# Fitting a minibinder to a winged helix regulator

A methionine lies among the oily side chains of this site, with phenylalanines nearby and charged residues around the rim. It belongs to our target, a winged helix-turn-helix transcriptional regulator from Verrucomicrobiae. Every structure and binding effect here is computed, and would need confirming by experiment.

The target sequence: MRSIKKSPIVVTSPPPKQKLSRPALEKVAGIFSAFADATRLSILQELRGGRLSVGELVANLGTSQANISKHLKLLHQAGLLTREREGLQVFYKVSEDSVYEMCQFACKRLNENAQASITEDYFI

The starting binder, 68 residues long: SSEKRALLKFLKAFARFVQAQIRRAEARRAAGEIDEDTPVVAGFSLRELRALKRAIDDRIEELEEELS

Modelled complex:
């Protein structure tokens, strides 16, 4: 394999399939696992109108602060939320609108088919 | 098929999500807060996010050809 420096590399006839390493697939699975929980999906729904504090999420969802904070940490670690501290409060918002598009895909798959359809071309 | 079109729609959304994470990481790198190998989201470094984006884009292109 040639070292790449300052020059574009033209890859002719590249491998037909992009294959992610096992560690990369585990990280991707971590992102998708962040969606796989009713409380976390409820948090995403509450945030559609804009950012909310931890206290507002606790009040809106009717569960403990410890439970909400656990789920917020998981969503934030997966990159689905951003966090901002203002004074004594921490606010969360969805990191990018495409997060909701990915959620909608999962919801449509559940309604149309109980099983995900996997082709011989792998995810990602 | 409808399955391939659904996958294509998902991959396009995922590509935008990953691109947003790349932009945030690039800003942090330019500010000197991280390097290319610092984990920044879900254990991905900036280098790894760029590789993931390329893999997603390649798959999108293949599906678009199959559906054309």
């Amino acid at each position: 394999m040639r070292s790449i420096k300052k020059s574009p590399i033209v890859v002719t006839s590249p491998p037909p399939k992009q294959k992610l390493s096992r560690p990369a697939l585990e990280k991707v699975a971590g992102i998708f696992s962040a969606f796989a929980d009713a409380t976390r999906l409820s948090i995403l729904q509450e945030l559609r109108g804009g950012r909310l504090s931890v206290g507002e999420l606790v009040a809106n969802l009717g569960t403990s602060q410890a439970n909400i904070s656990k789920h917020l940490k998981l969503l934030h670690q997966a990159g689905l939320l951003t966090r901002e501290r203002e004074g004594l409060q921490v606010f969360y918002k969805v990191s990018e609108d495409s997060v909701y598009e990915m959620c909608q895909f999962a919801c449509k798959r559940l309604n149309e088919n109980a099983q995900a359809s996997i082709t011989e071309d792998y995810f990602i | 098929s409808s399955e391939k079109r659904a996958l294509l729609k998902f991959l396009k959304a995922f590509a935008r999500f990953v691109q947003a994470q790349i932009r945030r990481a690039e800003a942090r790198r330019a500010a000197g807060e991280i390097d290319e190998d610092t984990p920044v989201v879900a254990g991905f470094s900036l280098r790894e996010l760029r590789a993931l984006k390329r893999a997603i884009d390649d798959r999108i292109e293949e599906l678009e050809e199959e559906l054309s």

The binder meets the site with helix 1, a loop and helix 2. Each step makes one or two swaps in the running best and is compared with it.

## The loop and the hydrophobic patch

If we swap in K9E+F44L, does the binder hold the target any differently? Not really: predicted binding is about the same, so we keep the starting design. Binder position 9 makes no lasting contact with either side chain. In the loop, Phe44 lies against the target's Lys27, Val28 and Ile31, while the smaller leucine reaches only Lys27, a loss apparently tolerated here.

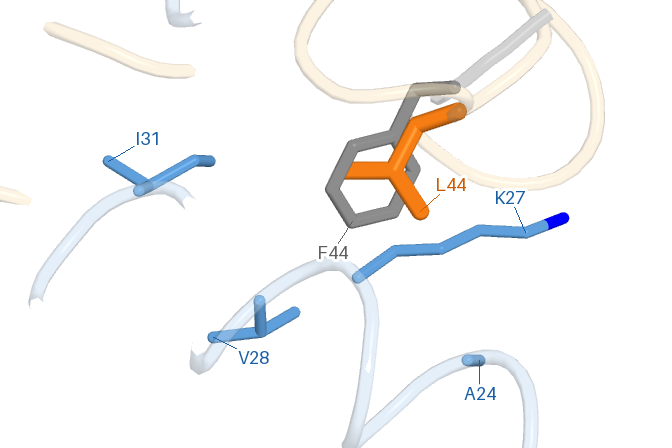
F44L beside the target's Lys27, Val28 and Ile31, with the old side chain gray, the new one orange and target residues blue. The close-ups each come from a single predicted structure, whose polar contacts are dashed; only those that persist from model to model count as bonds in the text.

Would F14D hurt the binder's grip? Yes, predicted binding falls sharply, and the swap is dropped. Phe14, on the binder's helix 1, nestles against the target's Val28, Phe32 and Met102. With aspartate, no reliable complex emerges, probably because burying a charge among oily groups is costly.

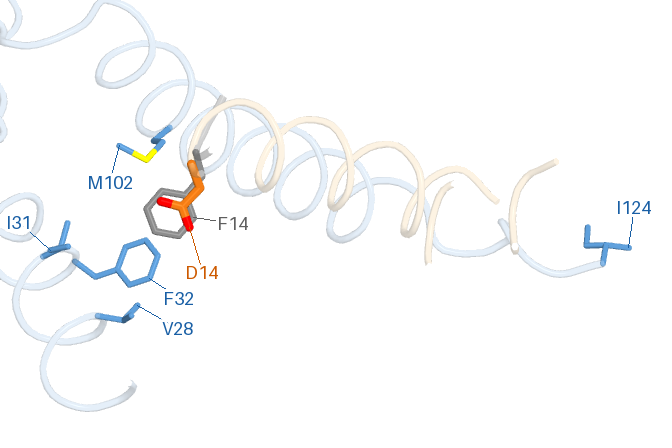
F14D with the target's Val28, Ile31, Phe32 and Met102.

What happens when the binder carries F10K+D58F? Binding is predicted to improve, and this becomes the running best. Binder Phe10 touched the target's Phe32, Met102 and Phe105, whereas lysine keeps only Phe105. On helix 2, Phe58 meets the target's Gln18 as aspartate did, and binder Ala55 now reaches the target's Leu20. This step cannot divide the credit between the swaps.

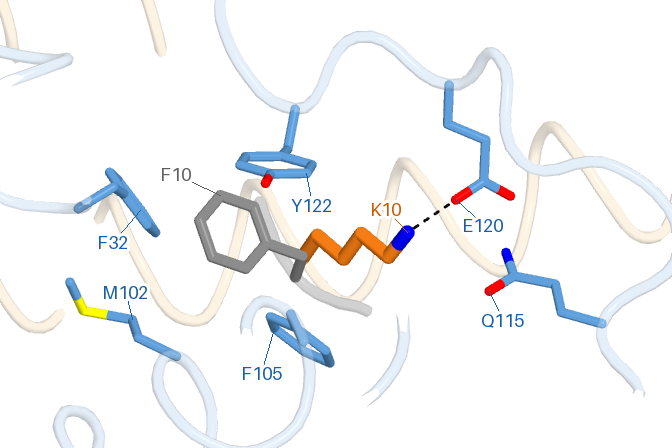
F10K near the target's Phe32, Met102 and Phe105.

Does L11K+A55D change the binder's hold? Yes, the predicted hold is far weaker, with no dependable pose, so neither swap stays. Binder Leu11 only grazed the target's Phe123, and Ala55 rested on its Leu20. Both swaps put charge beside a hydrophobic residue, so either could be responsible.

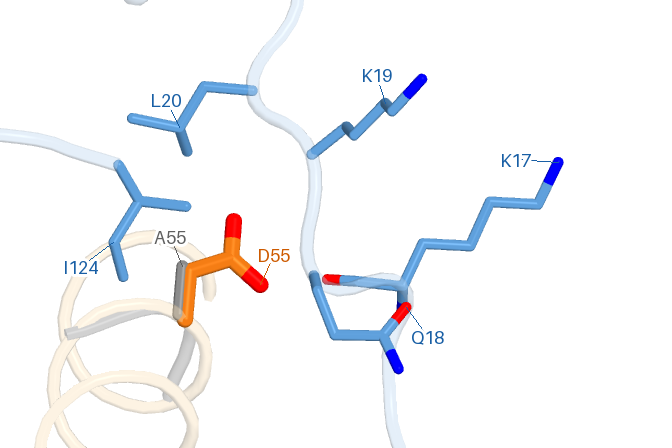
A55D, laid onto the earlier pose, near the target's Gln18, Lys19 and Leu20.

Would F14L+F44L weaken the grip? Yes, severely in the prediction, and the pair is discarded. The binder's two rings both covered the target's Val28 and Ile31, and without them no convincing complex forms. F44L was tolerated earlier, so trimming both may leave too little on this shared surface.

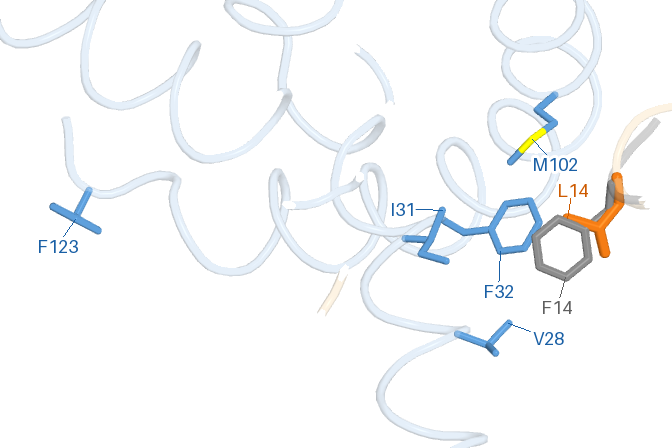
F14L with the target's Val28, Ile31, Phe32 and Met102.

What becomes of binding with F14L+F58A? It is expected to deteriorate, so the running best stands. Binder Leu14 keeps the target's Phe32 and Met102 but lets go of Val28, Ile31 and Phe123, while Ala58 hardly reaches the target's Gln18. Lost packing at either position could explain the decline.

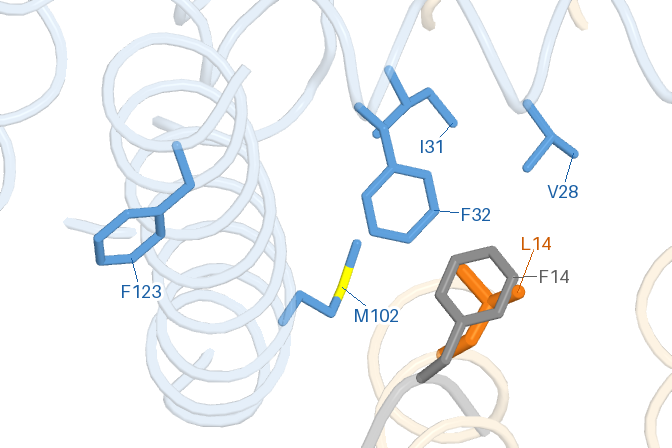
F14L amid the target's Val28, Ile31, Phe32, Met102 and Phe123.

## Along helix 1

If we swap in L11R+F17Y, is the hold any different? Yes, it is predicted to be much weaker, with no trustworthy pose, and we leave both out. Binder Phe17 sits among the target's Ile31, Gly79, Leu80, Val99 and Met102, its backbone hydrogen-bonded to Ser98. Tyrosine's hydroxyl may not suit that pocket, though the arginine replacing peripheral Leu11 could also matter.

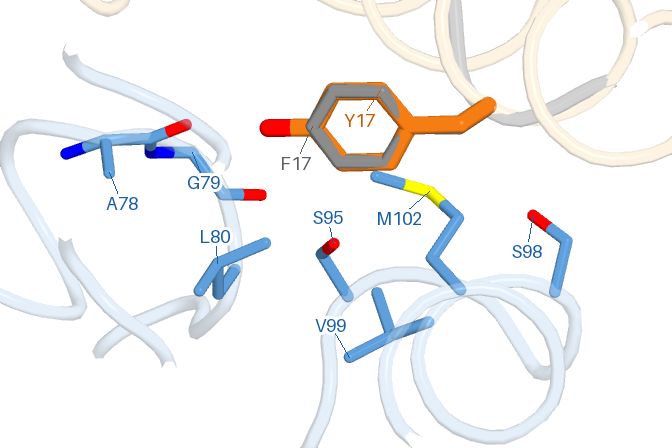
F17Y, laid onto the earlier pose, with the target's Gly79, Leu80, Val99 and Met102.

Would L7G+A13I hurt the grip? No, it is predicted to improve it, and both swaps join the running best. Binder position 7 stays clear of the target. Ala13 had a backbone hydrogen bond to the target's Ser98 and touched Glu101, while isoleucine lies across Ser98, Glu101 and Phe105. That broader coverage plausibly helps, although it is not tested alone.

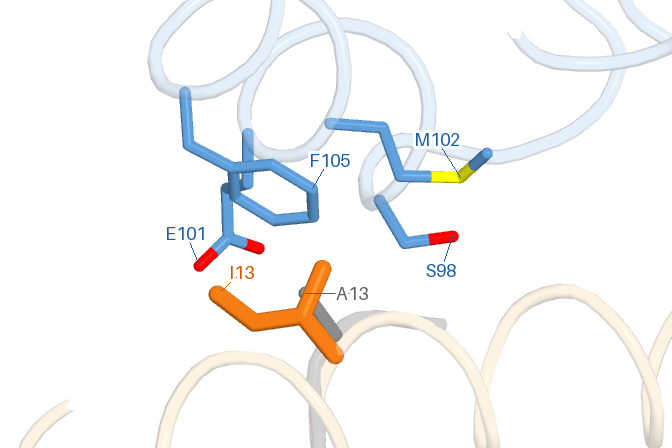
A13I against the target's Ser98, Glu101 and Phe105.

What happens to binding with F17Y+A20R? It drops steeply in the model, which finds no settled pose, and the pair is set aside. Tyrosine again replaces the binder's pocket-filling Phe17, and a long arginine replaces Ala20, which sat against the target's Glu96. The recurring tyrosine is suspect, but crowding by arginine is also possible.

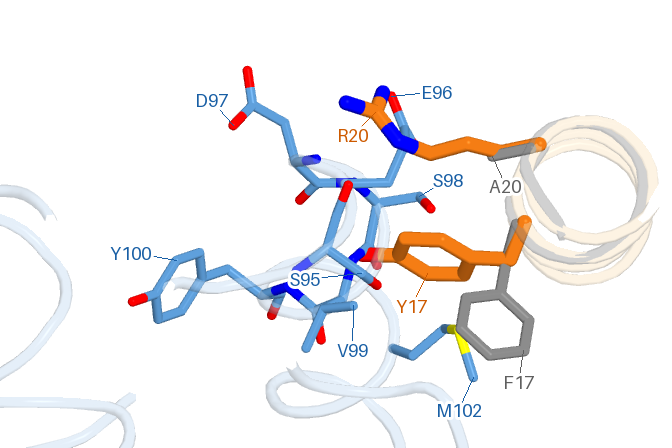
F17Y+A20R, laid onto the earlier pose, near the target's Glu96, Ser98, Val99 and Met102.

Does the binder hold on differently with Q21M? Yes, predicted binding is far weaker, so glutamine stays. Binder Gln21 touches the target's Gly79 and hydrogen-bonds to its backbone. Methionine is similar in size but makes no stable contact, suggesting that the polar amide is what counts.

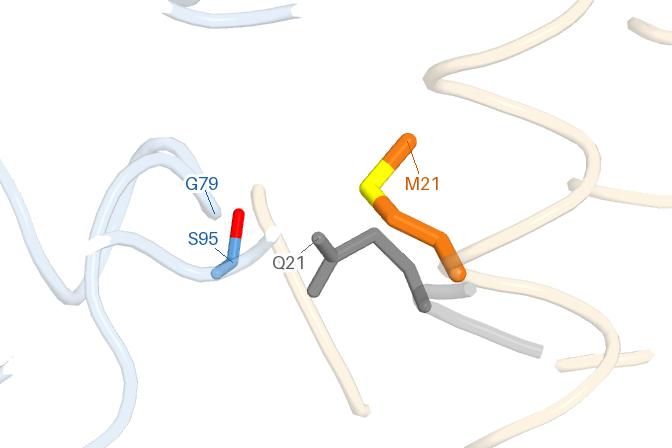
Q21M near the target's Gly79 and Ser95.

Would R16K+F58L loosen the grip? No, predicted binding holds steady, and the running best is unchanged. Binder Arg16 rests on the target's Ser98 and forms a salt bridge with Glu101. Lysine loses the bridge and only brushes Ser98, but remains positive. Binder Leu58 meets the target's Gln18 as phenylalanine did.

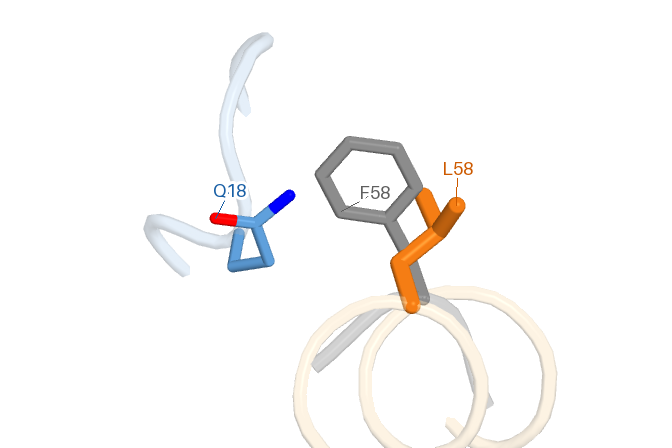
F58L beside the target's Gln18.

What happens when the binder carries F17H? Predicted binding deteriorates greatly, with no credible pose, so Phe17 is retained. Histidine is smaller and more polar, and likely a poor match for the target's Ile31, Leu80, Val99 and Met102. This single swap shows that simply having a ring is not enough.

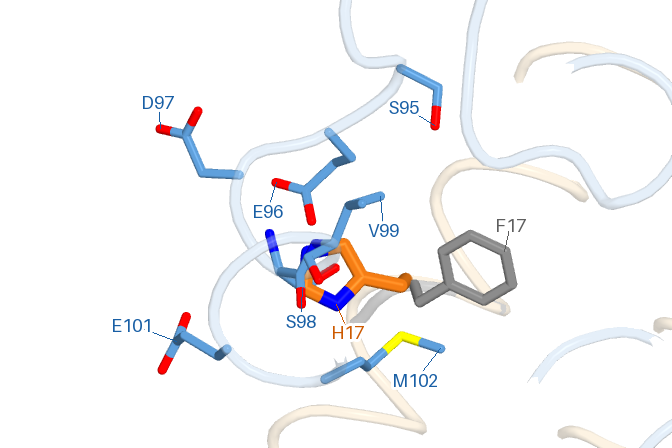
F17H, laid onto the earlier pose, near the target's Ser98, Val99 and Met102.

## The charged rim

If we swap in E48W, does the hold change? Yes, it is predicted to weaken dramatically, and the swap is rejected. Glu48, on the binder's helix 2, forms a salt bridge with the target's Lys27. Tryptophan removes the charge and adds bulk, and either could explain why no clear pose remains.

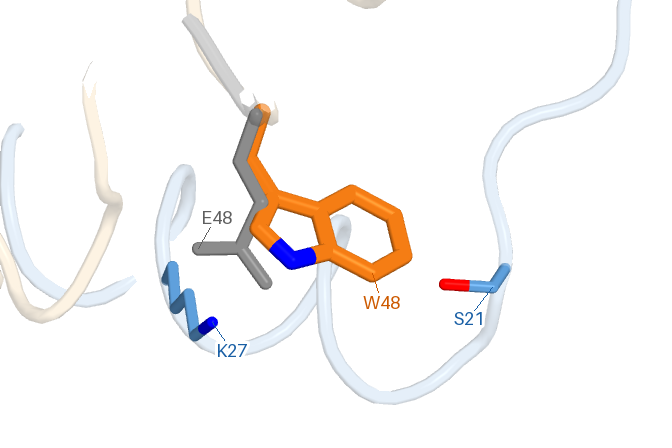
E48W, laid onto the earlier pose, with the target's Ser21 and Lys27.

Would R16E hurt the grip? Yes, badly in the prediction, which yields no reliable complex, so arginine stays. The binder's salt bridge partner for the target's Glu101 becomes another negative charge. Since lysine was tolerated without the bridge, repulsion is a likelier cause than the missing bond alone.

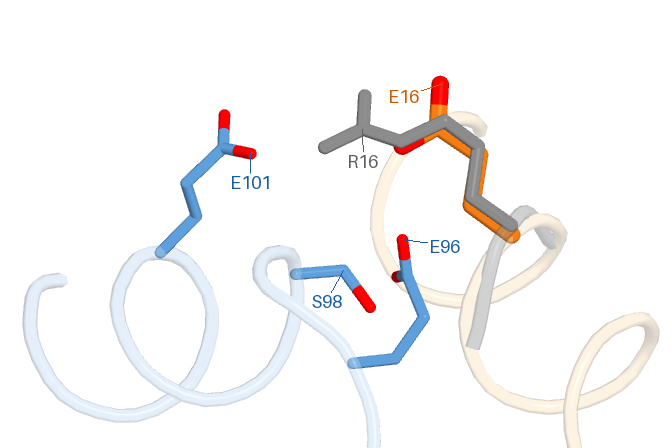
R16E, laid onto the earlier pose, near the target's Glu96, Ser98 and Glu101.

How does binding fare with I13L+R16I? It is expected to fall a long way, with no firm pose, and neither swap is kept. Leucine reshapes the binder side chain covering the target's Ser98, Glu101 and Phe105, while Ile16 removes the positive charge facing Glu101. The charge explanation fits the other swaps at 16, but leucine may contribute.

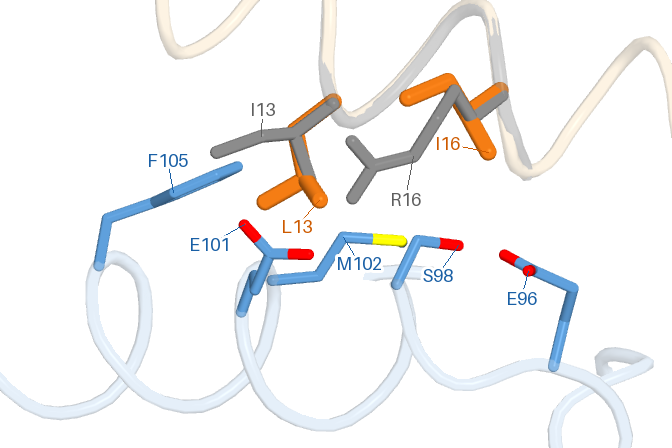
I13L+R16I, laid onto the earlier pose, with the target's Ser98, Glu101 and Phe105.

## The edges of the patch and helix 2

Does going back with K10F alter the hold? Yes, predicted binding weakens, so the binder keeps Lys10. The ring adds the target's Phe32 and Met102 to the existing Phe105 contact. However, binder Phe14 loses the target's Val28, and binder Lys9 comes close to the target's like-charged Lys108. The extra packing may come at the price of a poorer fit elsewhere.

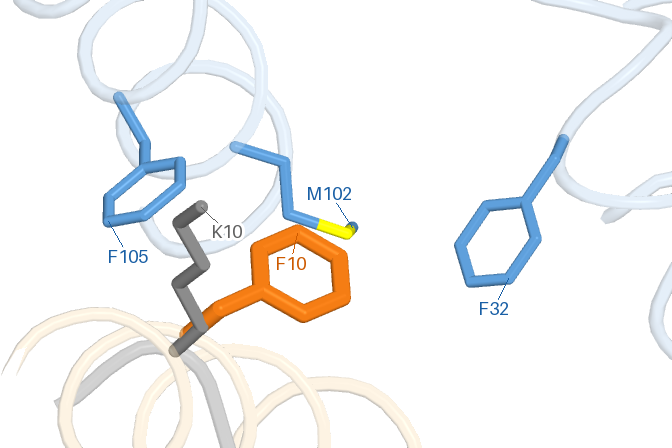
K10F with the target's Phe32, Met102 and Phe105.

Would L52Y hurt the grip? Yes, the predicted loss is large, and leucine remains. Leu52, on the binder's helix 2, tucks against the target's Leu20 and Val28. Tyrosine gives no dependable pose, perhaps because it is too big or too polar for that space.

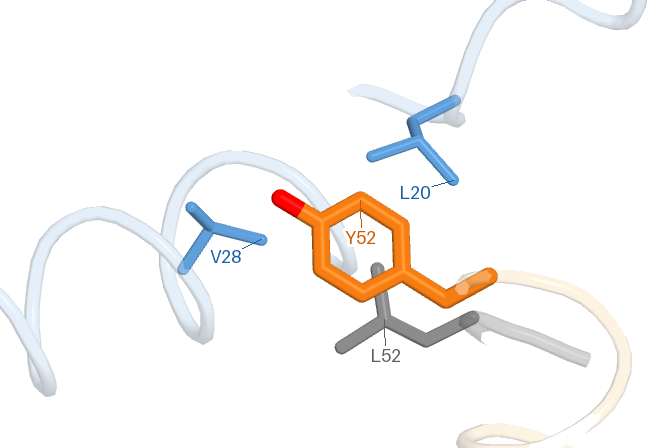
L52Y, laid onto the earlier pose, against the target's Leu20 and Val28.

What happens to binding with K10Q? It is predicted to deteriorate, so the swap is not adopted. Glutamine at binder position 10 touches the target's Phe105 just as lysine does, and the contacts do not explain the difference.

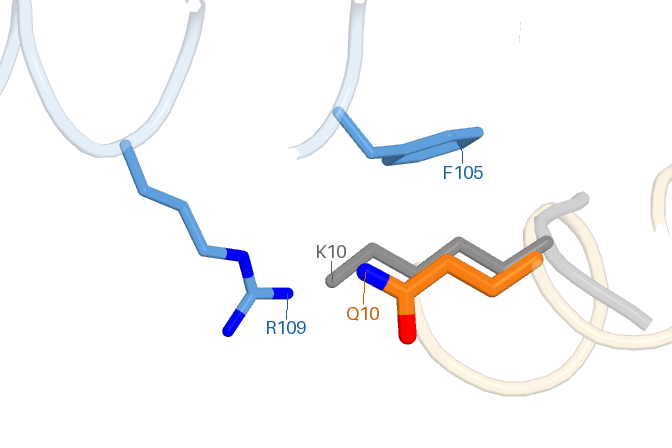
K10Q near the target's Phe105 and Arg109.

If we swap in A55H, does the binder hold on any differently? Yes, it is predicted to hold better, and this becomes the running best. Binder Ala55 was by now only skimming the target's Gln18 and Leu20, while histidine rests against Lys19 and Leu20. Binder Phe58 leaves the target's Gln18 and lies against Pro15 and Pro16. The larger side chain at 55 seems to bridge a gap to this loop.

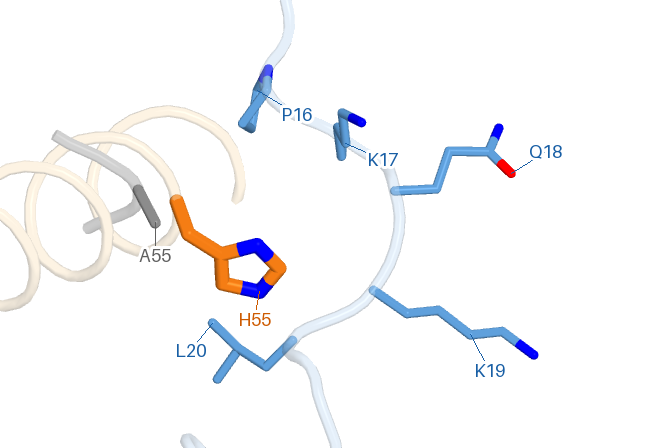
A55H beside the target's Gln18, Lys19 and Leu20.

## What this target wants

The best design overall carries L7G+F10K+A13I+A55H+D58F. It is predicted to bind far better than the start, with a confidently modelled interface.

Its sequence: SSEKRAGLKKLKIFARFVQAQIRRAEARRAAGEIDEDTPVVAGFSLRELRALKRHIDFRIEELEEELS

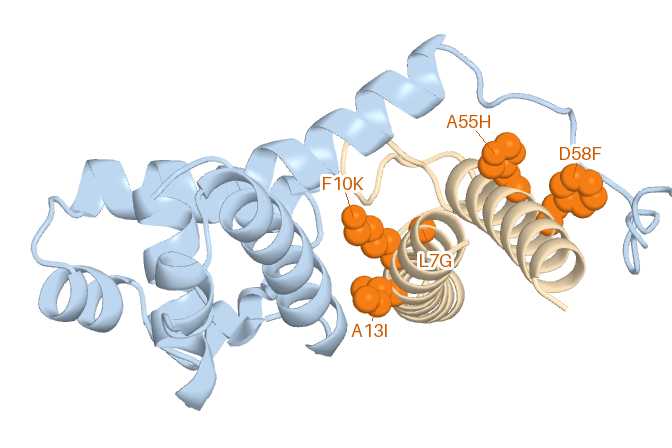
The final complex, with the target pale blue, the binder pale orange and side chains that differ from the start as orange spheres.

The predictions favor a hydrophobic center, with binder Phe14 and Phe17 against the target's Ile31, Met102 and their neighbors, and binder Leu52 against the target's Leu20 and Val28. Binder Phe44 extends that surface, though leucine there was tolerated in a design that retained Phe14.

Around the center, they favor matched polar partners: binder Gln21 for the target's Gly79 backbone, Glu48 for its Lys27, and a positive residue at 16 facing its Glu101. At the edges, the binder does best with Lys10 and Ile13 beside the target's Phe105, and His55 on its Lys19 and Leu20. Binder position 58 appears to accept phenylalanine or leucine.

The changes to avoid, by these predictions, are charge or lost bulk at binder position 14, polar rings at 17 or 52, a negative charge at 16, and hydrophobic replacements for Gln21 or Glu48.